Biochemist: The target is a bacterial XRE family transcriptional regulator: MPTSKRPASDARKVFGIRLREARWERDLTLEDVAEKADMNWSYIAQVERGERNVSIDNLAALADAVDMALPDLLQPLPAGTDDQKTQAVSKKKKQTNG

The starting nanobody, numbered sequentially along its chain, is: EVQLVESGGGLVQTGGSLRLSCTASGSLSSFSVLGWYRQVPGTQYELVAGINRSERKGYEDSVKGRFTISRDNAKNTLYLQMNSLKPEDTGMYYCAGKIAGSPPYSWGQGTQVTVSS

Predicted complex (target, then binder):
Amino acid sequence: MPTSKRPASDARKVFGIRLREARWERDLTLEDVAEKADMNWSYIAQVERGERNVSIDNLAALADAVDMALPDLLQPLPAGTDDQKTQAVSKKKKQTNG
Amino acid sequence: EVQLVESGGGLVQTGGSLRLSCTASGSLSSFSVLGWYRQVPGTQYELVAGINRSERKGYEDSVKGRFTISRDNAKNTLYLQMNSLKPEDTGMYYCAGKIAGSPPYSWGQGTQVTVSS
């Protein structure tokens, strides 16, 4: 069943952010996208926040509504500063033993 | 290609204000949309505010009426004025921009905003 059995995935958040970026770039309201996608605007707002487990057909309809290819709306977000710090810690010098 | 560097974060009390700055190494006018993003460590990112080429602004519902995005193209600087801050606004704040037809690019180190009760 769909109730909160697993946490929101990174894919939900990535799609939501990319959809909102595309919508804002095009000066579209939530209502504009809702009309084009034949969906409720409140549902689309939840999708943009990463709060919905969205079917692939609905992802495709949303991508079409904002005139984007679906893969472009799934492009990952950049890595944060903490990832760079983790890489730096692993460069300790090797100690020479006799 | 164009680097964006965030600054202006700090520690403030509930109800306080901060202004974040994001300075570009090149022209801001090249971006089709500019945005501010935030993350509490261990959580997912949120898109907080955005501004497009037509100067139209969008905001996440939880910050509407409290935050204002703006830009100064002469200074190549994007701003986020944050008023009436709440503890839930605490996080690392990043700026980023999208150029039409370009792949996404990394954001910098971010600037920490900490709101105490």
């Amino acid at each position: 069943m769909p109730t909160s059995k697993r946490p929101a995935s990174d894919a939900r958040k990535v799609f939501g952010i990319r959809l909102r970026e595309a919508r804002w770039e095009r000066d579209l309201t939530l209502e504009d996208v809702a009309e084009k996608a034949d969906m409720n605007w409140s549902y689309i707002a939840q999708v943009e926040r990463g709060e919905r487990n969205v079917s692939i057909d609905n992802l495709a309809a949303l991508a079409d509504a904002v005139d984007m290819a679906l893969p472009d709306l799934l492009q990952p977000l950049p890595a944060g500063t903490d990832d760079q710090k983790t890489q730096a810690v692993s460069k300790k010098k090797k100690q020479t033993n006799g | 290609e164009v680097q964006l560097v965030e600054s202006g974060g700090g520690l403030v009390q509930t109800g306080g204000s901060l202004r974040l700055s994001c300075t570009a190494s090149g022209s801001l006018s090249s971006f089709s949309v500019l945005g501010w993003y935030r993350q509490v460590p261990g959580t997912q990112y949120e898109l907080v505010a955005g501004i497009n080429r037509s100067e139209r602004k969008g905001y996440e519902d939880s910050v509407k009426g409290r935050f204002t995005i703006s830009r100064d193209n002469a200074k190549n600087t994007l701003y986020l004025q944050m008023n009436s801050l709440k503890p839930e606004d605490t996080g690392m704040y990043y700026c980023a921009g999208k150029i039409a037809g370009s792949p996404p690019y990394s954001w910098g180190q971010g600037t920490q905003v900490t709101v105490s009760s």

Structural biologist: All structures and outcomes here are computed, with no laboratory measurement behind them.

Biochemist: In the first round, what do asparagine 52 to glutamine and tyrosine 59 to lysine do to binding?

Structural biologist: They weaken predicted binding greatly, so the starting design remains the reference, our best so far. In the binder's CDR2, Asn52 hydrogen-bonds to target Asp27 and the backbone of target Trp24, while Tyr59 grazes Trp24. The variant has no reliable pose. Glutamine may be too long for those bonds, but either substitution could be responsible.

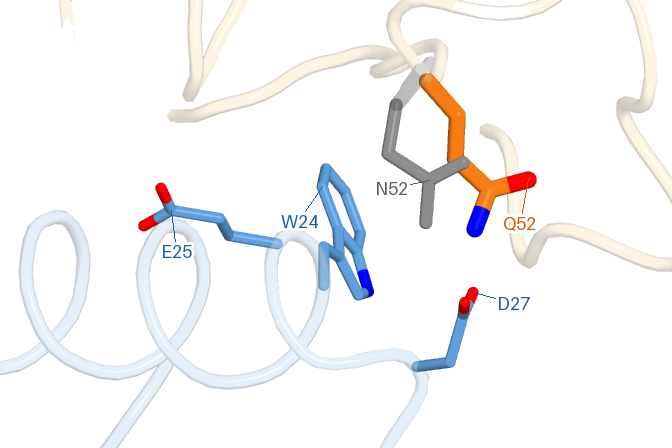
Asparagine 52 to glutamine, overlaid on the earlier pose near target Trp24, Glu25 and Asp27, with the old side chain gray, the new orange and the target blue. Throughout, dashed lines are the polar contacts of just the one model drawn; the text follows the consensus of the predictions, so the two can differ.

Biochemist: Is proline 103 to glycine likely to hurt the interaction?

Structural biologist: Yes, the prediction is worse. Pro103, in CDR3, has no steady contact, and glycine only brushes target Gln75. Binder Tyr45 even gains hydrogen bonds to the target backbone, so contacts don't explain the loss. Glycine may loosen the loop.

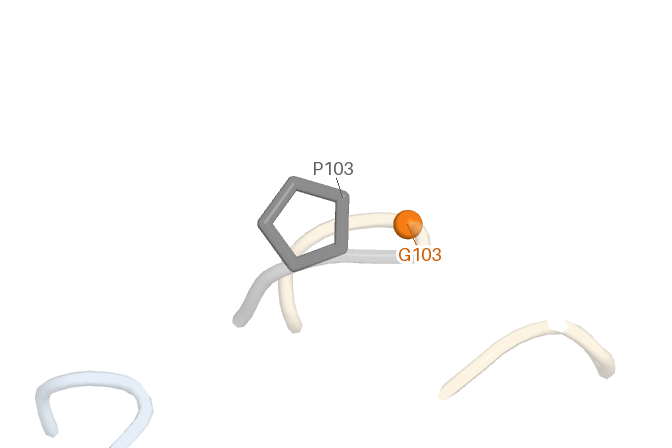
Proline 103 to glycine, with the old binder overlaid on the new pose.

Biochemist: Do glycine 50 to arginine and serine 106 to glycine improve or spoil binding?

Structural biologist: They spoil it badly in the prediction, leaving no dependable pose. In the reference, Gly50 in CDR2 lightly touches target Trp24, and Ser106 in CDR3 skims target Pro78. Arginine could crowd the tryptophan, though this pair doesn't isolate that.

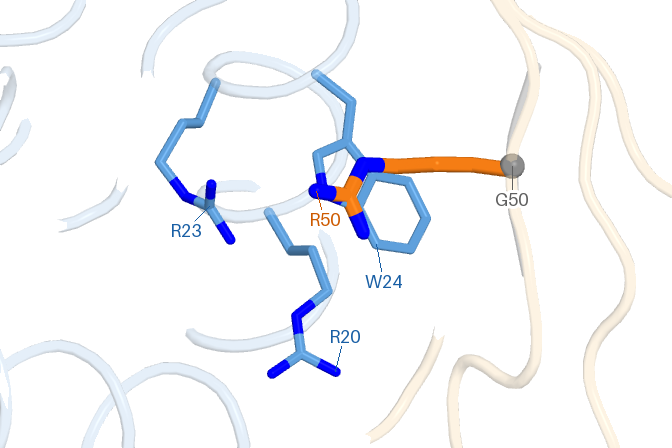
Glycine 50 to arginine, overlaid on the earlier pose near target Arg20, Arg23 and Trp24.

Biochemist: Does the tyrosine 59 to arginine variant bind more tightly than the reference?

Structural biologist: No, it is predicted to bind less tightly, and its placement is uncertain. Tyr59 makes only glancing contact with target Trp24, but an aromatic ring may suit that spot better than a flexible positive chain.

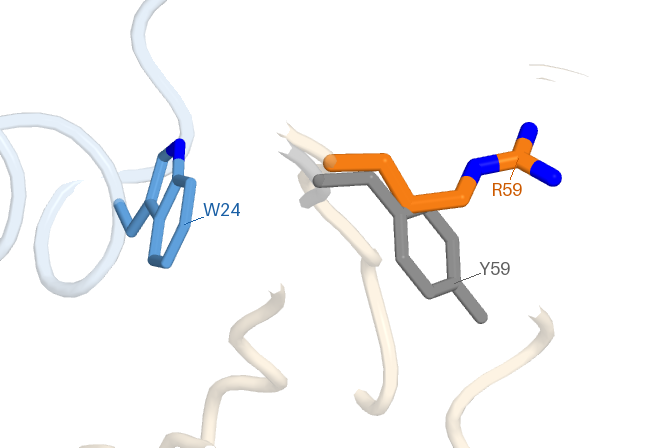
Tyrosine 59 to arginine beside target Trp24.

Biochemist: What does glycine 58 to leucine do?

Structural biologist: It sharply weakens predicted binding, and no trustworthy pose emerges. Gly58 is another CDR2 residue at the edge of target Trp24. Leucine may not fit there, or the backbone may need glycine's freedom.

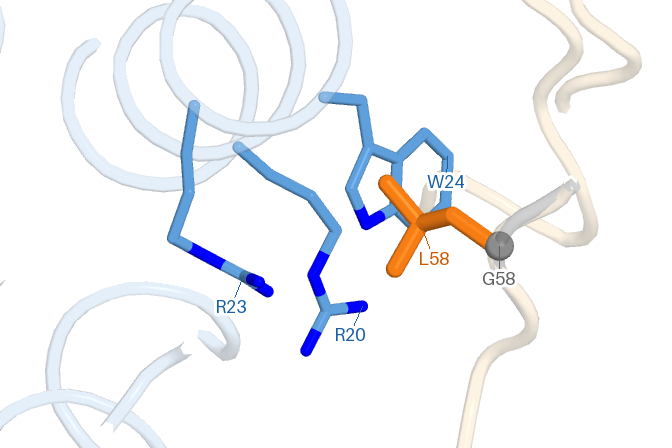
Glycine 58 to leucine, overlaid on the earlier pose near target Arg20, Arg23 and Trp24.

Biochemist: Is glycine 50 to valine likely to hurt?

Structural biologist: Yes, modelled binding falls and the pose becomes unreliable. Having no side chain, Gly50 probably leaves room for target Trp24 that a branched valine would take away.

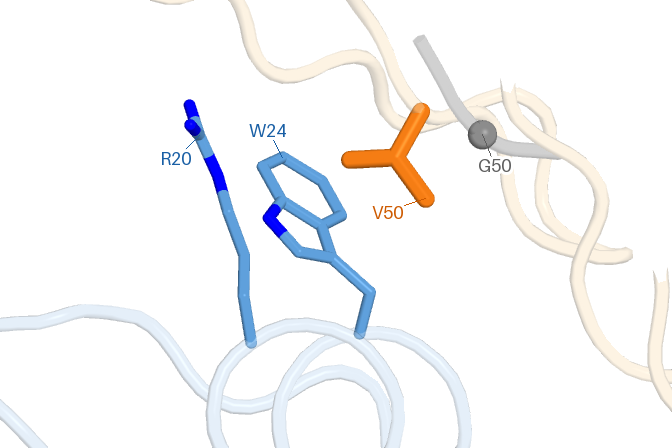
Glycine 50 to valine near target Arg20 and Trp24.

Biochemist: Does arginine 56 to leucine improve or spoil things?

Structural biologist: It is expected to spoil binding. Arg56, in CDR2, lies against target Asp27 and forms a salt bridge with it. The variant has no convincing pose, perhaps because leucine offers a carboxylate nothing polar.

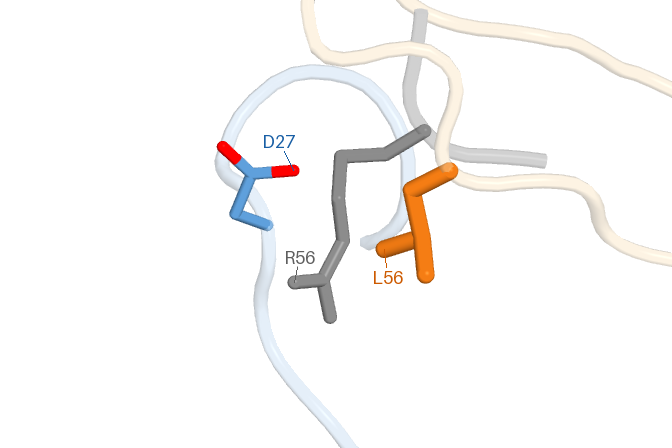
Arginine 56 to leucine beside target Asp27.

Biochemist: With glutamate 55 to aspartate and arginine 56 to lysine, does the nanobody bind more tightly?

Structural biologist: Yes, the prediction is tighter, and this becomes the reference. Position 55 makes no lasting contact either way. Lys56 keeps the positive charge and still rests on target Asp27, though without the salt bridge. Binder Asn52 trades its Asp27 hydrogen bond for packing on target Glu25, and binder Tyr45 bonds to the backbone of target Gly80. Neither substitution can be credited alone.

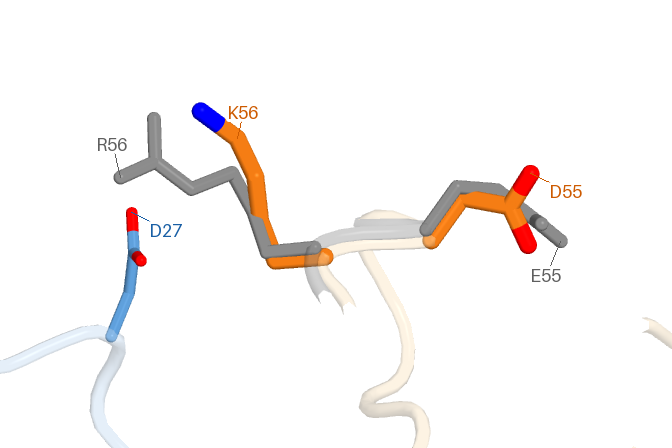
Arginine 56 to lysine and glutamate 55 to aspartate, with target Asp27.

Biochemist: What do asparagine 52 to tyrosine and proline 104 to leucine do?

Structural biologist: They weaken predicted binding severely, with no settled pose. Tyrosine probably cannot reproduce Asn52's compact bond to the backbone of target Trp24. Pro104 has no steady contact in this reference, but replacing it could also reshape CDR3.

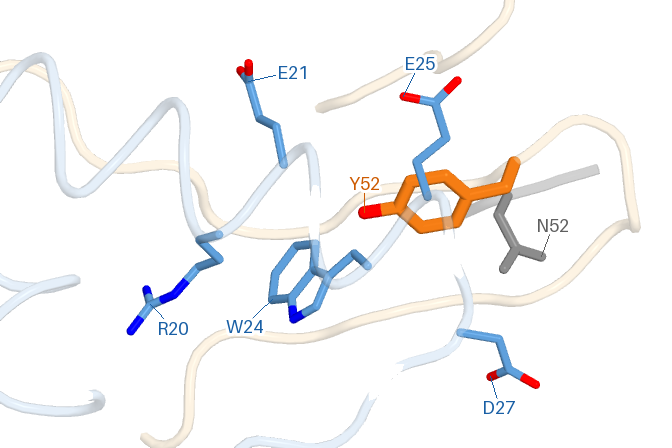
Asparagine 52 to tyrosine near target Arg20, Glu21, Trp24, Glu25 and Asp27.

Biochemist: Is tyrosine 105 to serine likely to hurt?

Structural biologist: No, it should help, according to the prediction, and it is carried forward. Tyr105, in CDR3, has no consistent contact, and serine just grazes target Pro78. That hardly explains the gain, though shedding a bulky ring might let the loop settle.

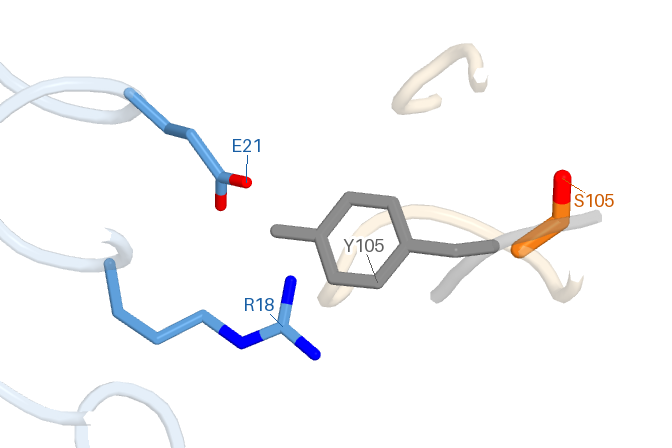
Tyrosine 105 to serine near target Arg18 and Glu21.

Biochemist: Does lysine 57 to threonine improve or spoil binding?

Structural biologist: It seems to do neither in the prediction, so the reference stands. Neither side chain at this CDR2 position steadily engages the target.

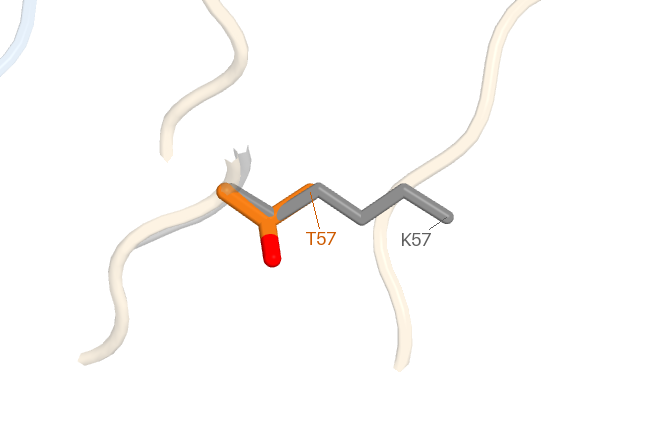
Lysine 57 to threonine, with no target residue close enough to draw.

Biochemist: Does the variant with serine 32 to aspartate and serine 106 to glycine bind more tightly?

Structural biologist: No, its expected binding is far weaker. Ser32, in CDR1, hydrogen-bonds to target Glu25. Aspartate instead puts negative charge against that glutamate, and binder Lys98 loses its salt bridge to it. Position 106 still skims target Pro78. Repulsion is the likely cause, but the glycine is untested alone.

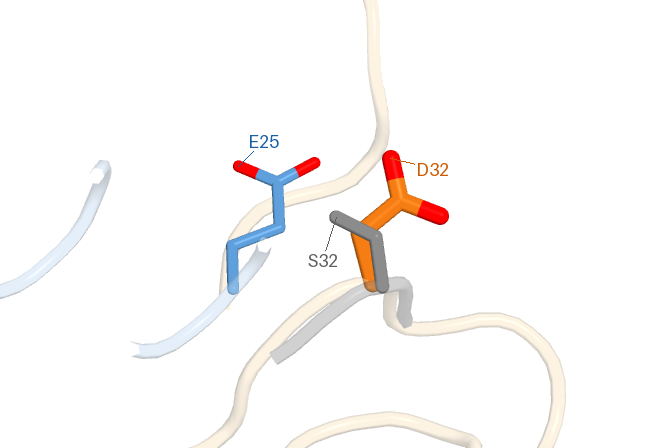
Serine 32 to aspartate beside target Glu25.

Biochemist: What does glycine 50 to serine do?

Structural biologist: Predicted binding drops steeply, and the pose is no longer credible. Arginine, valine and now even small serine accompany losses, suggesting that this spot beside target Trp24 needs glycine.

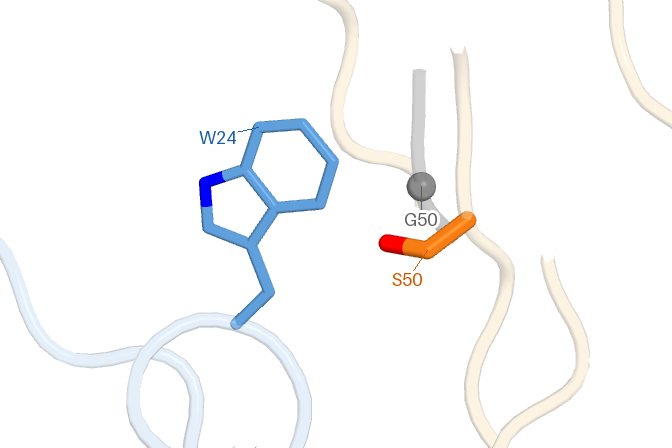
Glycine 50 to serine beside target Trp24.

Biochemist: Is valine 33 to leucine likely to hurt?

Structural biologist: No, it improves computed binding and gives a new reference. Val33, in CDR1, packs against target Glu25, while the longer leucine also reaches Glu21 and Trp24, apparently filling space along that helix. Binder Asn52 adds a bond to Glu25's backbone and binder Pro103 meets target Arg18, although binder Glu60 loses a salt bridge to target Arg20.

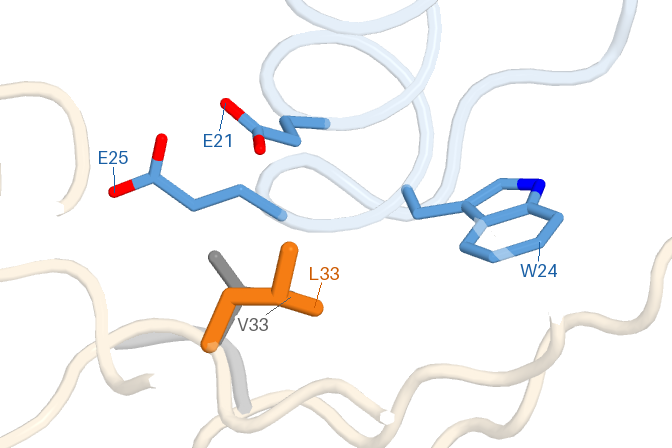
Valine 33 to leucine with target Glu21, Trp24 and Glu25.

Biochemist: Do serine 30 to valine and proline 103 to isoleucine improve or spoil binding?

Structural biologist: Neither, as modelled, so they are left behind. Position 30, in CDR1, has no steady contact either way. Ile103 gives up proline's packing on target Arg18 and Gln75, and binder Asn52 loses its bond to target Glu25. New framework packing, Tyr37 on target Leu77 and Gln44 on target Asp10, may compensate.

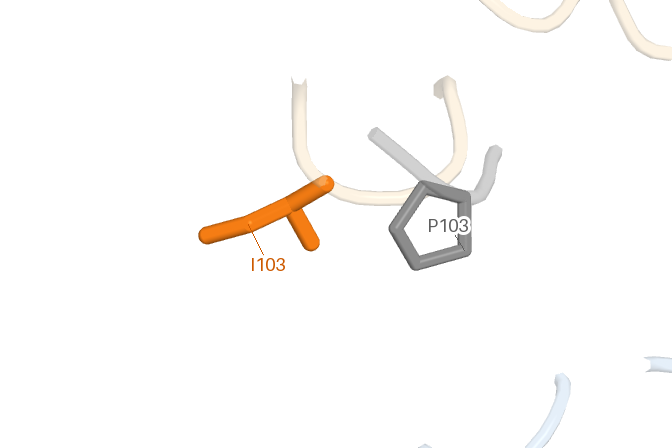
Proline 103 to isoleucine, with the old binder overlaid on the new pose.

Biochemist: Does the asparagine 52 to aspartate variant bind more tightly?

Structural biologist: No, much less tightly in the prediction. Asn52 hydrogen-bonds to the backbone of target Trp24 and Glu25, whereas aspartate scarcely touches them. It is similar in size, but cannot donate to backbone carbonyls and brings negative charge to an acidic patch, which probably explains the loss. Binder Lys56 gains a salt bridge to target Asp27 without rescuing the result.

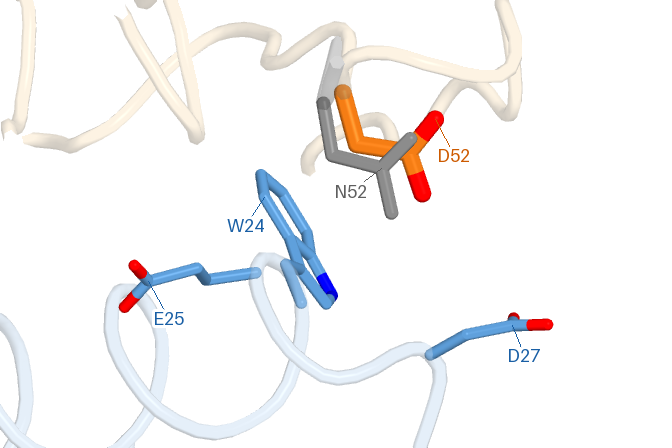
Asparagine 52 to aspartate near target Trp24, Glu25 and Asp27.

Biochemist: What do arginine 53 to threonine and lysine 57 to threonine do?

Structural biologist: Nothing notable: predicted binding holds steady and the reference stays. Neither CDR2 position makes a lasting contact before or after, so these charges appear dispensable.

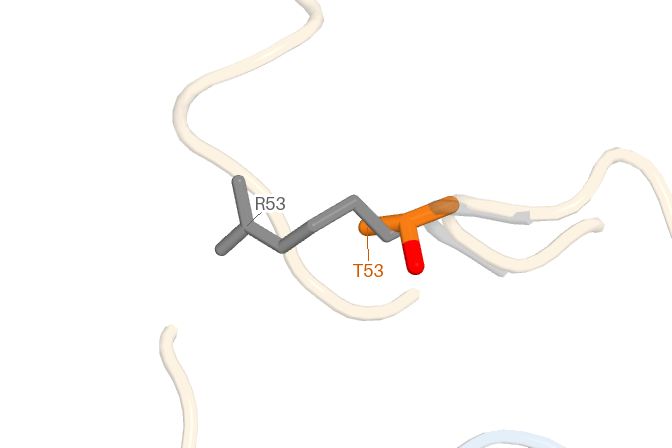
Arginine 53 to threonine, with no target residue close enough to draw.

Biochemist: Is leucine 33 to threonine likely to hurt?

Structural biologist: Yes, the predicted loss is large. Leucine's packing across target Glu21, Trp24 and Glu25 shrinks to a faint touch on Glu25. Threonine is shorter and more polar, so together with valine it suggests that both reach and hydrophobicity matter.

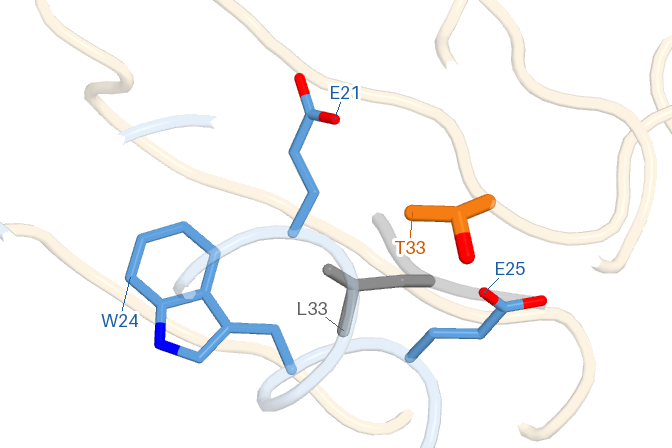
Leucine 33 to threonine with target Glu21, Trp24 and Glu25.

Biochemist: Does proline 103 to isoleucine alone improve or spoil binding?

Structural biologist: It is predicted to do neither, and is not kept. Isoleucine preserves the packing on target Arg18 and Gln75 and adds Asp72, yet the extra contact brings no clear benefit.

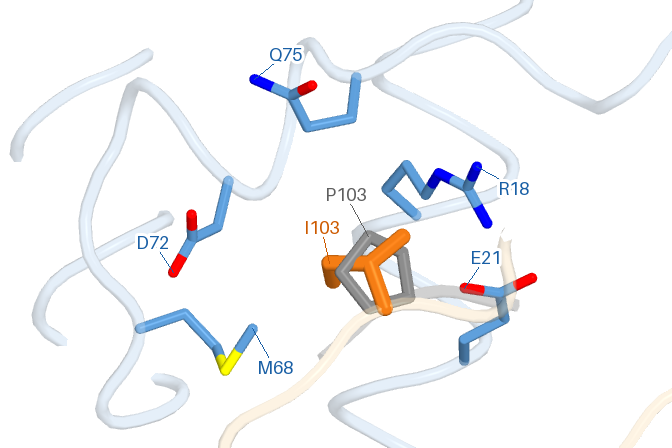
Proline 103 to isoleucine near target Arg18, Glu21, Met68, Asp72 and Gln75.

Biochemist: Which design is best overall?

Structural biologist: The one carrying valine 33 to leucine, glutamate 55 to aspartate, arginine 56 to lysine and tyrosine 105 to serine. Its modelled interface is confident, and its predicted binding is far better than at the start. Its sequence is: EVQLVESGGGLVQTGGSLRLSCTASGSLSSFSLLGWYRQVPGTQYELVAGINRSDKKGYEDSVKGRFTISRDNAKNTLYLQMNSLKPEDTGMYYCAGKIAGSPPSSWGQGTQVTVSS

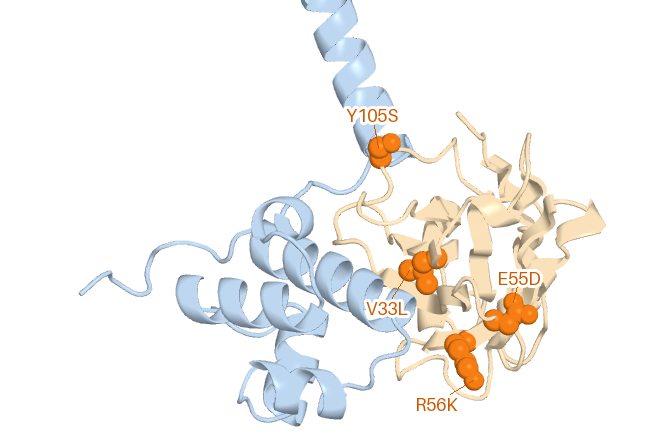
The whole final complex, target pale blue and binder pale orange, with side chains that differ from the start as orange spheres.

Biochemist: What does this target want from a binder?

Structural biologist: The predictions favor a close fit around target Glu21, Trp24, Glu25 and Asp27. On the binder, that means hydrophobic leucine at 33, asparagine at 52 for backbone hydrogen bonds, Ser32 and Lys98 to partner Glu25, and a positive side chain at 56 beside Asp27. They also favor small serine at 105 and proline or isoleucine at 103, while 30, 53 and 57 look tolerant.

The framework contributes too, though it was never varied. Tyr37 hydrogen-bonds to target Glu21 and Gln44 to target Asp10, Leu47 packs on target Arg20, Glu21 and Trp24, and Tyr45, Tyr94, Trp107 and Gln109 hold the target stretch from Leu77 to Asp83.

The predictions argue against replacing the binder's Gly50 or adding bulk at Gly58, both beside target Trp24. They also disfavor a positive side chain at 59, glycine at 103, a short polar residue at 33, and negative charge facing target Glu25, at 52 and probably at 32.